Side-chain swaps in a minibinder against a putative pterin-4-alpha-carbinolamine dehydratase

The target is a putative pterin-4-alpha-carbinolamine dehydratase from Actinomycetota.

Target sequence: MAELLTEDQIDDALSHLPGWRRDGATLVRSAELASFVQAIQVVNRVAEIAENDDHHPDIDIRWRTLVFHLSTHSAGGLTSKDVALAAEIDTVLDALAG

Starting binder sequence: MSREQLLDIAAELAAKLAAADSVGEALDAVVEVFEKYNAPPESIRYGSDPEDVEQYVTVSRDGSDATIIWPGESGQYLEIRLRAR

This is the structural model for those sequences.
């Protein structure tokens, strides 16, 4: 059950997600990859995860720079799904950013 | 990119995206086209809250801007913006 996180829950989650910041009702992280091909490989891997979880980020792609925006639009804010997706994105970036 | 490159990229990308049956295939098409032309897009957006439309392409009257939308399955989409300078 994905319910809106409280402010304390969000603060606690961010303490474990050092690359992420909060911007209103979204979690935001940027990453610069070594190449456009690598940036798109990250997007593809994240899209696979999103399909499996039935929860999708918004990703802005500016050549080899990615900006991830996470929110649960149906709930009107941040839920545990957003925190889980953030951690999964971090794992993809750790594996592919090199 | 030049206005001539913009039109070529938009046409080729639209054709390849029309044949794409998955996000993975669509992203492969994006990589293939932009690597071929070695000219970056203005921006690309991946999202899960698209308008309910078929794939579409718009090109501005003077050929300086284009937008290509790939409306994937399950609410996924790609938006590719091109700008000539």

All structures and effects of sequence changes described here are computed predictions, not measurements.

Round 1. What does Ser48Tyr, in the binder's first strand, do to the starting design?

Result: Predicted binding is stronger, and this design becomes the baseline for further swaps. Both side chains rest against target His56, but the tyrosine ring probably offers the histidine a broader surface than serine can.

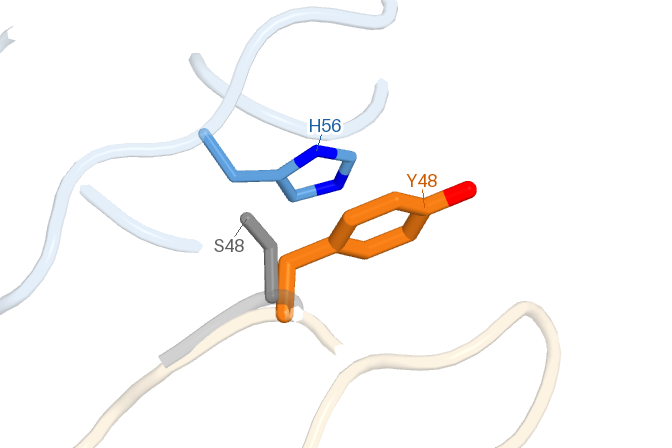
Ser48Tyr beside target His56, with the old side chain gray, the new one orange and the target residue blue. Here and below, any dashes link polar atoms that lie close in one sampled model; a bond that most other predictions lack is treated as absent in the text.

Round 2. How does Tyr46Leu, on the same strand, compare with the baseline?

Result: Predicted affinity decreases, so tyrosine stays. Its ring reaches target Val43, Ala47, Pro57 and Ile59, whereas leucine keeps only the packing and backbone hydrogen bond with Ile59. Binder Tyr48 gains a backbone hydrogen bond to target Asp58, apparently too little compensation.

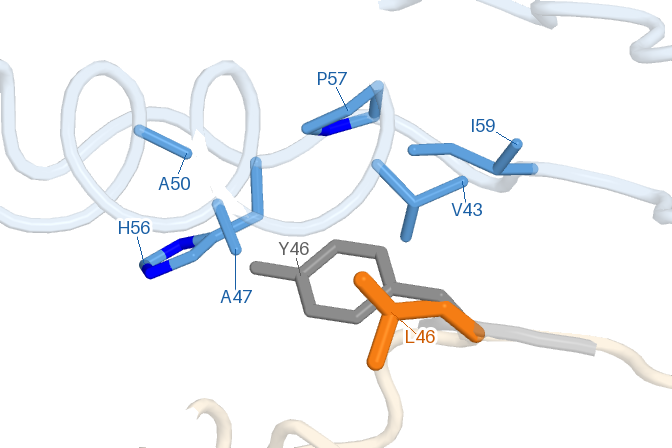
Tyr46Leu among target Val43, Ala47, Pro57 and Ile59.

Round 3. What follows from Val30Ala in the binder's second helix?

Result: Predicted binding is weaker, and the swap is dropped. Valine touches target Phe36, while alanine seems too short to reach that nonpolar ring reliably. Binder Pro41 picks up a contact with Phe36, but binder Tyr46 loses target Val43.

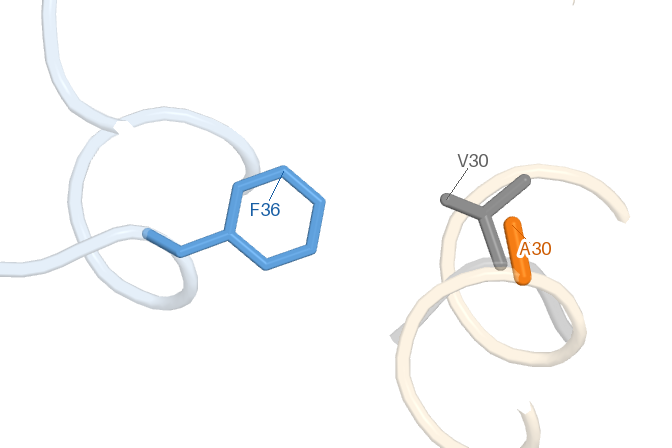
Val30Ala beside target Phe36.

Round 4. What happens with Tyr46Arg/Ser74Glu, in the binder's first strand and a loop?

Result: Predicted affinity decreases sharply, and neither swap is kept. In the baseline, Tyr46 covers a largely nonpolar patch and Ser74 hydrogen-bonds to target Glu51. The variant cannot be placed reliably on the target, so its contacts are unknown. Charge on that patch and repulsion from Glu51 are both plausible causes.

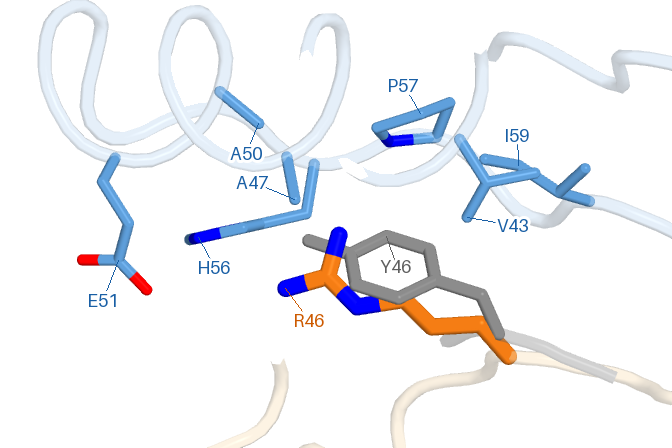
Tyr46Arg with target Val43, Ala47, Glu51, Pro57 and Ile59.

Round 5. How does the second helix respond to Val31Trp?

Result: Predicted binding is much weaker, so valine remains. Valine sits against target Ile40, but tryptophan meets target Phe36 instead. Binder Val30 and Phe34 lose Phe36, and binder Leu27 loses target Asn44, suggesting that the bulky ring disturbs the fit along the helix.

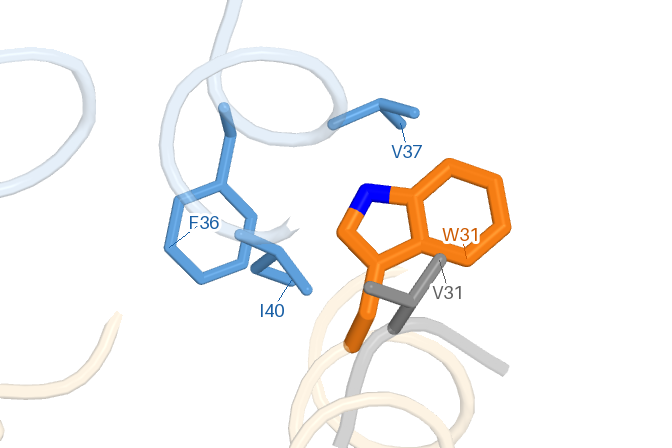
Val31Trp near target Phe36, Val37 and Ile40.

Round 6. What is the effect of Phe34Leu/Arg45Thr, in the second helix and first strand?

Result: There is a large decrease in predicted affinity, and the pair is discarded. Leucine still meets target Phe36, though binder Val30 no longer does. Threonine only grazes target Ile59 and Asp60, giving up arginine's salt bridge to the latter. Either the altered packing or the lost charge pair could be responsible.

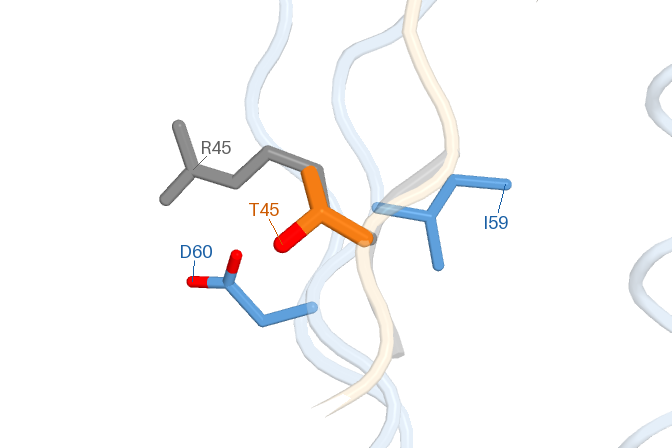
Arg45Thr beside target Ile59 and Asp60.

Round 7. How does Tyr46Leu/Gln76Ser, in the first and fourth strands, fare?

Result: Predicted binding is weaker, leaving the baseline in place. Leucine again holds only target Ile59, and binder Tyr48 again gains a backbone hydrogen bond to target Asp58. Glutamine hydrogen-bonds to target Glu51 and lies against target His56, whereas serine merely brushes His56. Since Tyr46Leu is unfavorable alone, serine's share is unclear.

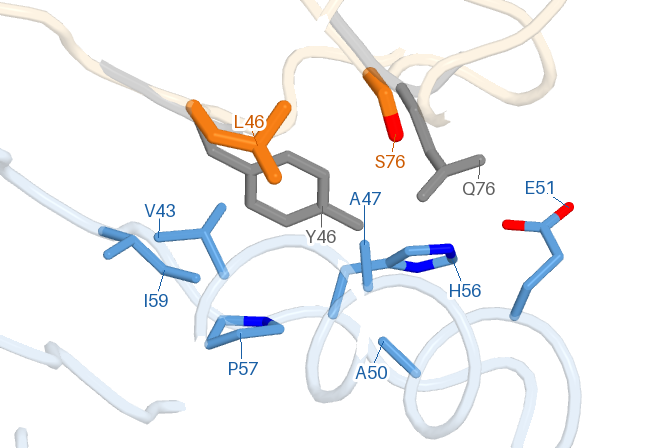
Tyr46Leu/Gln76Ser with target Ala47, Glu51, His56, Pro57 and Ile59.

Round 8. What comes of Pro40Ile/Gln76Leu, in a binder loop and the fourth strand?

Result: Predicted affinity decreases, and both swaps are set aside. Isoleucine preserves proline's contact with target Trp63, but leucine cannot replace glutamine's hydrogen bond to target Glu51 and hardly reaches target His56. Binder Ser74 also loses Glu51, while target Phe36 trades binder Phe34 for Pro41. The lost polar contacts may matter, although neither swap is tested alone.

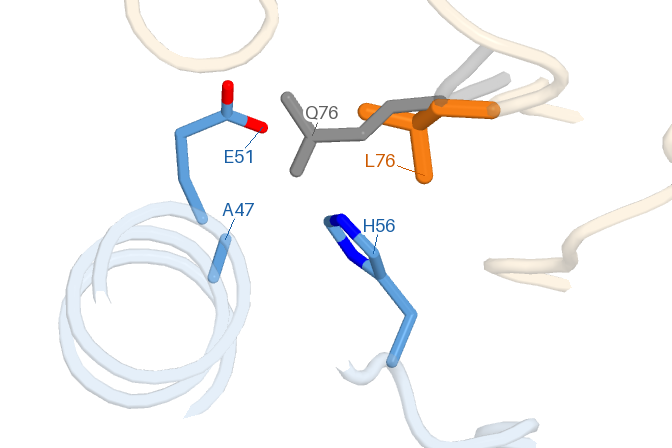
Gln76Leu near target Ala47, Glu51 and His56.

Round 9. What does Ile44Ala do in the first strand?

Result: Predicted binding is weaker, so isoleucine is retained. Alanine keeps the packing and backbone hydrogen bond with target Ile61 but no longer reaches target Phe36. The position appears to need nonpolar side-chain contact as well as strand pairing.

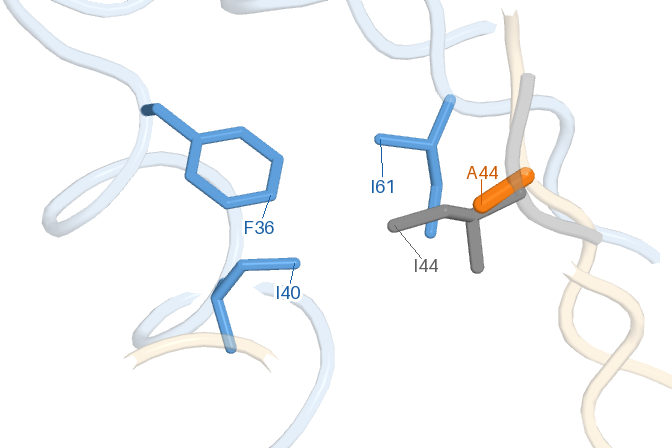
Ile44Ala with target Phe36, Ile40 and Ile61.

Round 10. What about Ile44Tyr at the same position?

Result: Predicted affinity decreases greatly, and the baseline stands. Tyrosine keeps isoleucine's contacts with target Phe36 and Ile61, including the backbone hydrogen bond, and adds target Ile40. These contacts do not explain the loss; perhaps a large ring with a polar tip fits this nonpolar space poorly.

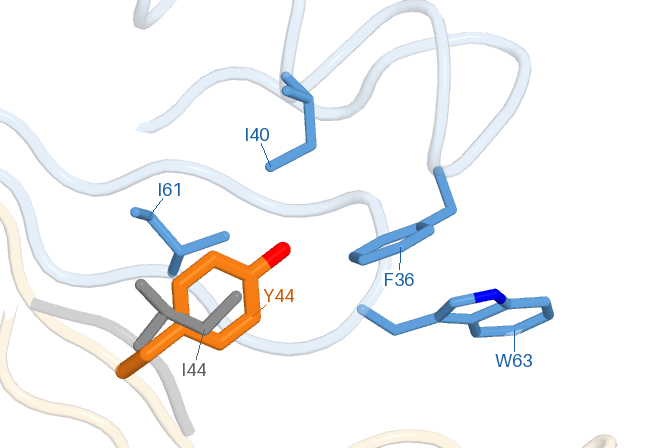
Ile44Tyr among target Phe36, Ile40, Ile61 and Trp63.

Round 11. How does Gly24Leu/Tyr46Leu, in the second helix and first strand, compare?

Result: Predicted binding is far weaker, and neither swap carries forward. Binder position 24 only skims target Asn44 before and after, while the changes around Leu46 repeat those of round 2. In addition, binder Val30 and Phe34 lose target Phe36, and binder Ser74 loses target Glu51. The drop exceeds that of Tyr46Leu alone, suggesting that Leu24 adds a penalty in this pairing, perhaps by shifting the helix.

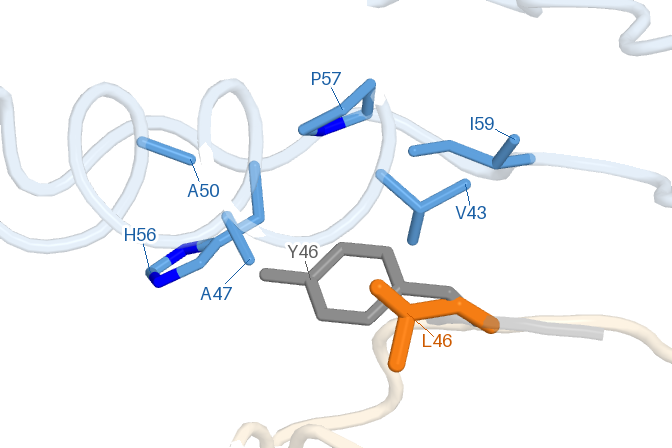
Tyr46Leu with target Val43, Ala47, Pro57 and Ile59.

Round 12. What happens with Gly72Ala/Glu73Ala, in the third strand and adjoining loop?

Result: Predicted affinity increases, and both swaps join Ser48Tyr in the baseline. Neither position makes a stable target contact before or after. Binder Tyr46 even loses target Val43, and binder Ser74 its hydrogen bond to target Glu51, so contacts do not account for the gain. A stiffer backbone or less negative charge near an acidic target surface might contribute.

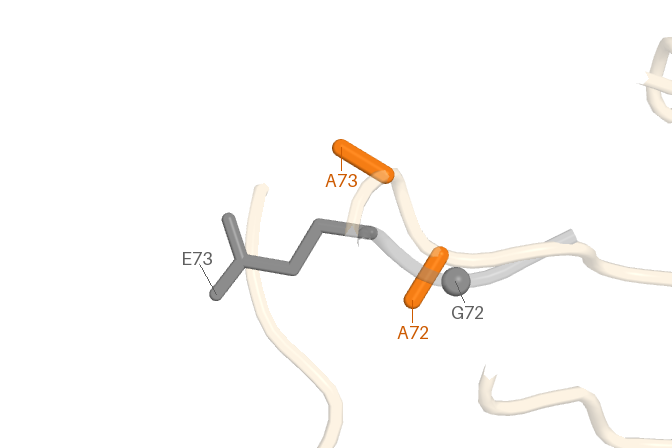
Gly72Ala/Glu73Ala, with no target residue close enough to draw.

Round 13. What is the effect of Gln76Glu in the fourth strand?

Result: Predicted affinity is essentially unchanged, and glutamine stays. Glutamate still lies against target Glu51 and His56, but the hydrogen bond to Glu51 gives way to neighboring negative charges. Binder Arg45 also loses a salt bridge that it makes to target Asp58 in this baseline. The preserved packing may matter more here than the hydrogen bond.

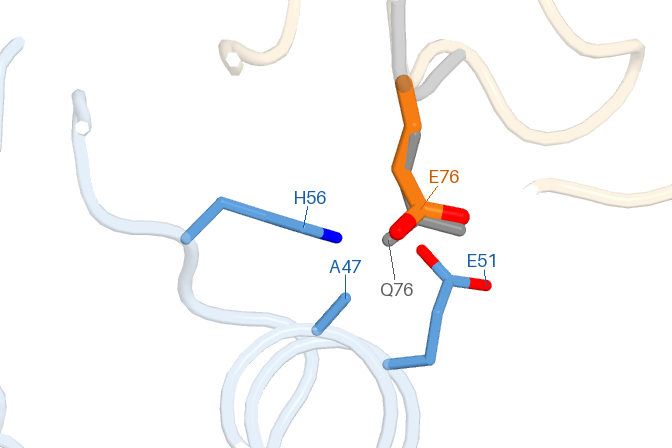
Gln76Glu near target Ala47, Glu51 and His56.

Round 14. How does Pro41Lys, in the loop before the first strand, fare?

Result: Predicted binding is weaker, so proline remains. Lysine keeps the contact with target Trp63, adds a backbone hydrogen bond to it and reaches target Phe36. However, binder Val30, Pro40 and Arg45 lose target Phe36, Trp63 and Asp58, respectively. Proline's rigidity may help hold those residues in position.

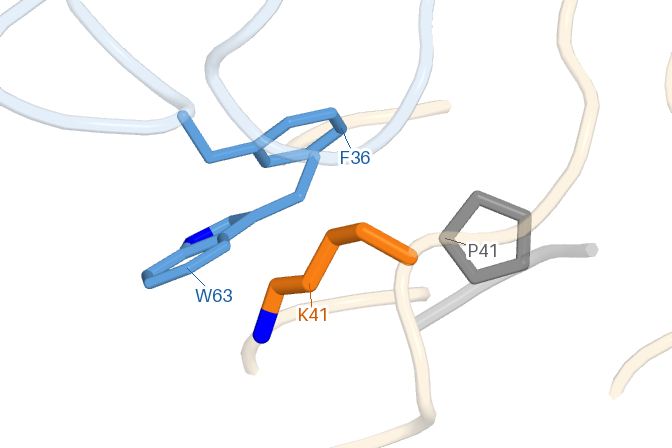
Pro41Lys beside target Phe36 and Trp63.

Round 15. What follows from Tyr48Leu in the first strand?

Result: Predicted affinity decreases, and tyrosine is kept. Leucine still touches target His56, while binder Tyr46 regains target Val43 and binder Arg45 loses target Asp58. Serine and leucine both trail tyrosine here, consistent with an aromatic ring suiting the histidine better.

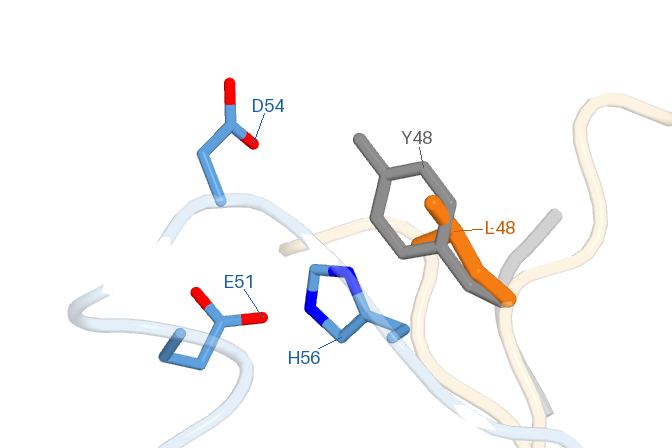
Tyr48Leu with target Glu51, Asp54 and His56.

Round 16. What does Ile44Tyr do now that the baseline carries Gly72Ala/Glu73Ala?

Result: Predicted binding is again much weaker, and the swap is rejected. As before, tyrosine adds target Ile40 while keeping target Phe36 and Ile61. The repeat suggests a problem of local fit that the contacts alone do not reveal.

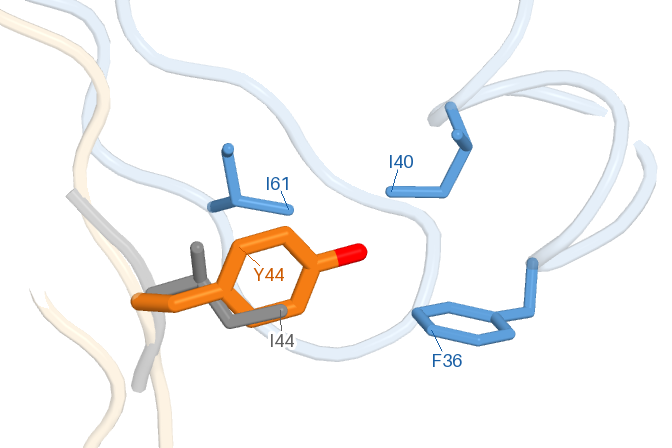
Ile44Tyr beside target Phe36, Ile40 and Ile61.

Round 17. How does the loop swap Ser74Glu behave on its own?

Result: Predicted affinity decreases, so serine stays. Serine now only brushes target Glu51, whereas glutamate brings a like charge close to it, and binder Gln76 loses its packing against that residue. Repulsion is a likely cause, and it may also have contributed in round 4.

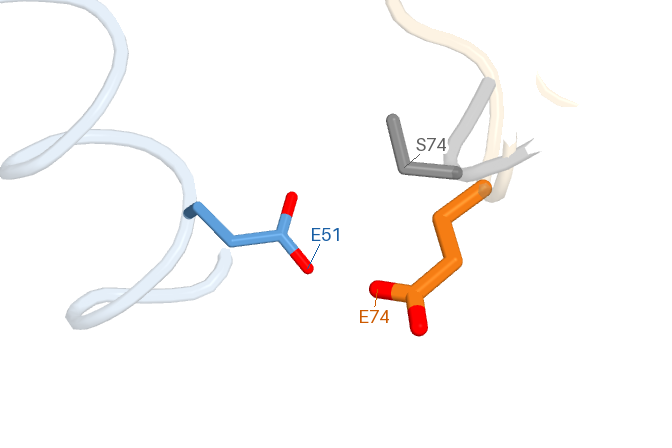
Ser74Glu beside target Glu51.

The best design overall is the baseline from round 12, carrying Ser48Tyr/Gly72Ala/Glu73Ala. Its predicted binding is much stronger than that of the starting design, and its interface is modelled with confidence.

Final binder sequence: MSREQLLDIAAELAAKLAAADSVGEALDAVVEVFEKYNAPPESIRYGYDPEDVEQYVTVSRDGSDATIIWPAASGQYLEIRLRAR

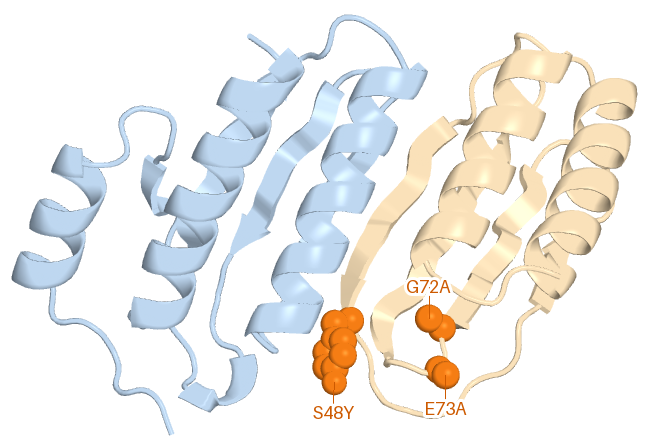
The final complex, with the target pale blue, the binder pale orange and the side chains of Ser48Tyr/Gly72Ala/Glu73Ala as orange spheres.

Against this target, the predictions favor a binder strand that pairs with the backbone of target Ile59 and Ile61. On that strand they prefer medium-sized, nonpolar isoleucine at 44, tyrosine at 46 over target Ala47, Pro57 and Ile59, and tyrosine at 48 against target His56. Positively charged Arg45 complements target Asp58 and Asp60, although its contribution is never isolated.

Alongside the strand, the favored design uses nonpolar helix residues Leu27, Val30, Val31 and Phe34 to cover target Phe36 and Ile40, and loop prolines 40 and 41 to meet target Trp63. Binder position 76 accepts glutamine or glutamate against target Glu51 and His56, and alanines at 72 and 73 help as a pair without steady target contact.

The predictions argue against shrinking binder residues 30 or 44, placing bulky rings at 31 or 44, trading tyrosine 46 or 48 for leucine, and introducing lysine at 41 or negative charge at 74. An added contact does not by itself mean stronger predicted binding.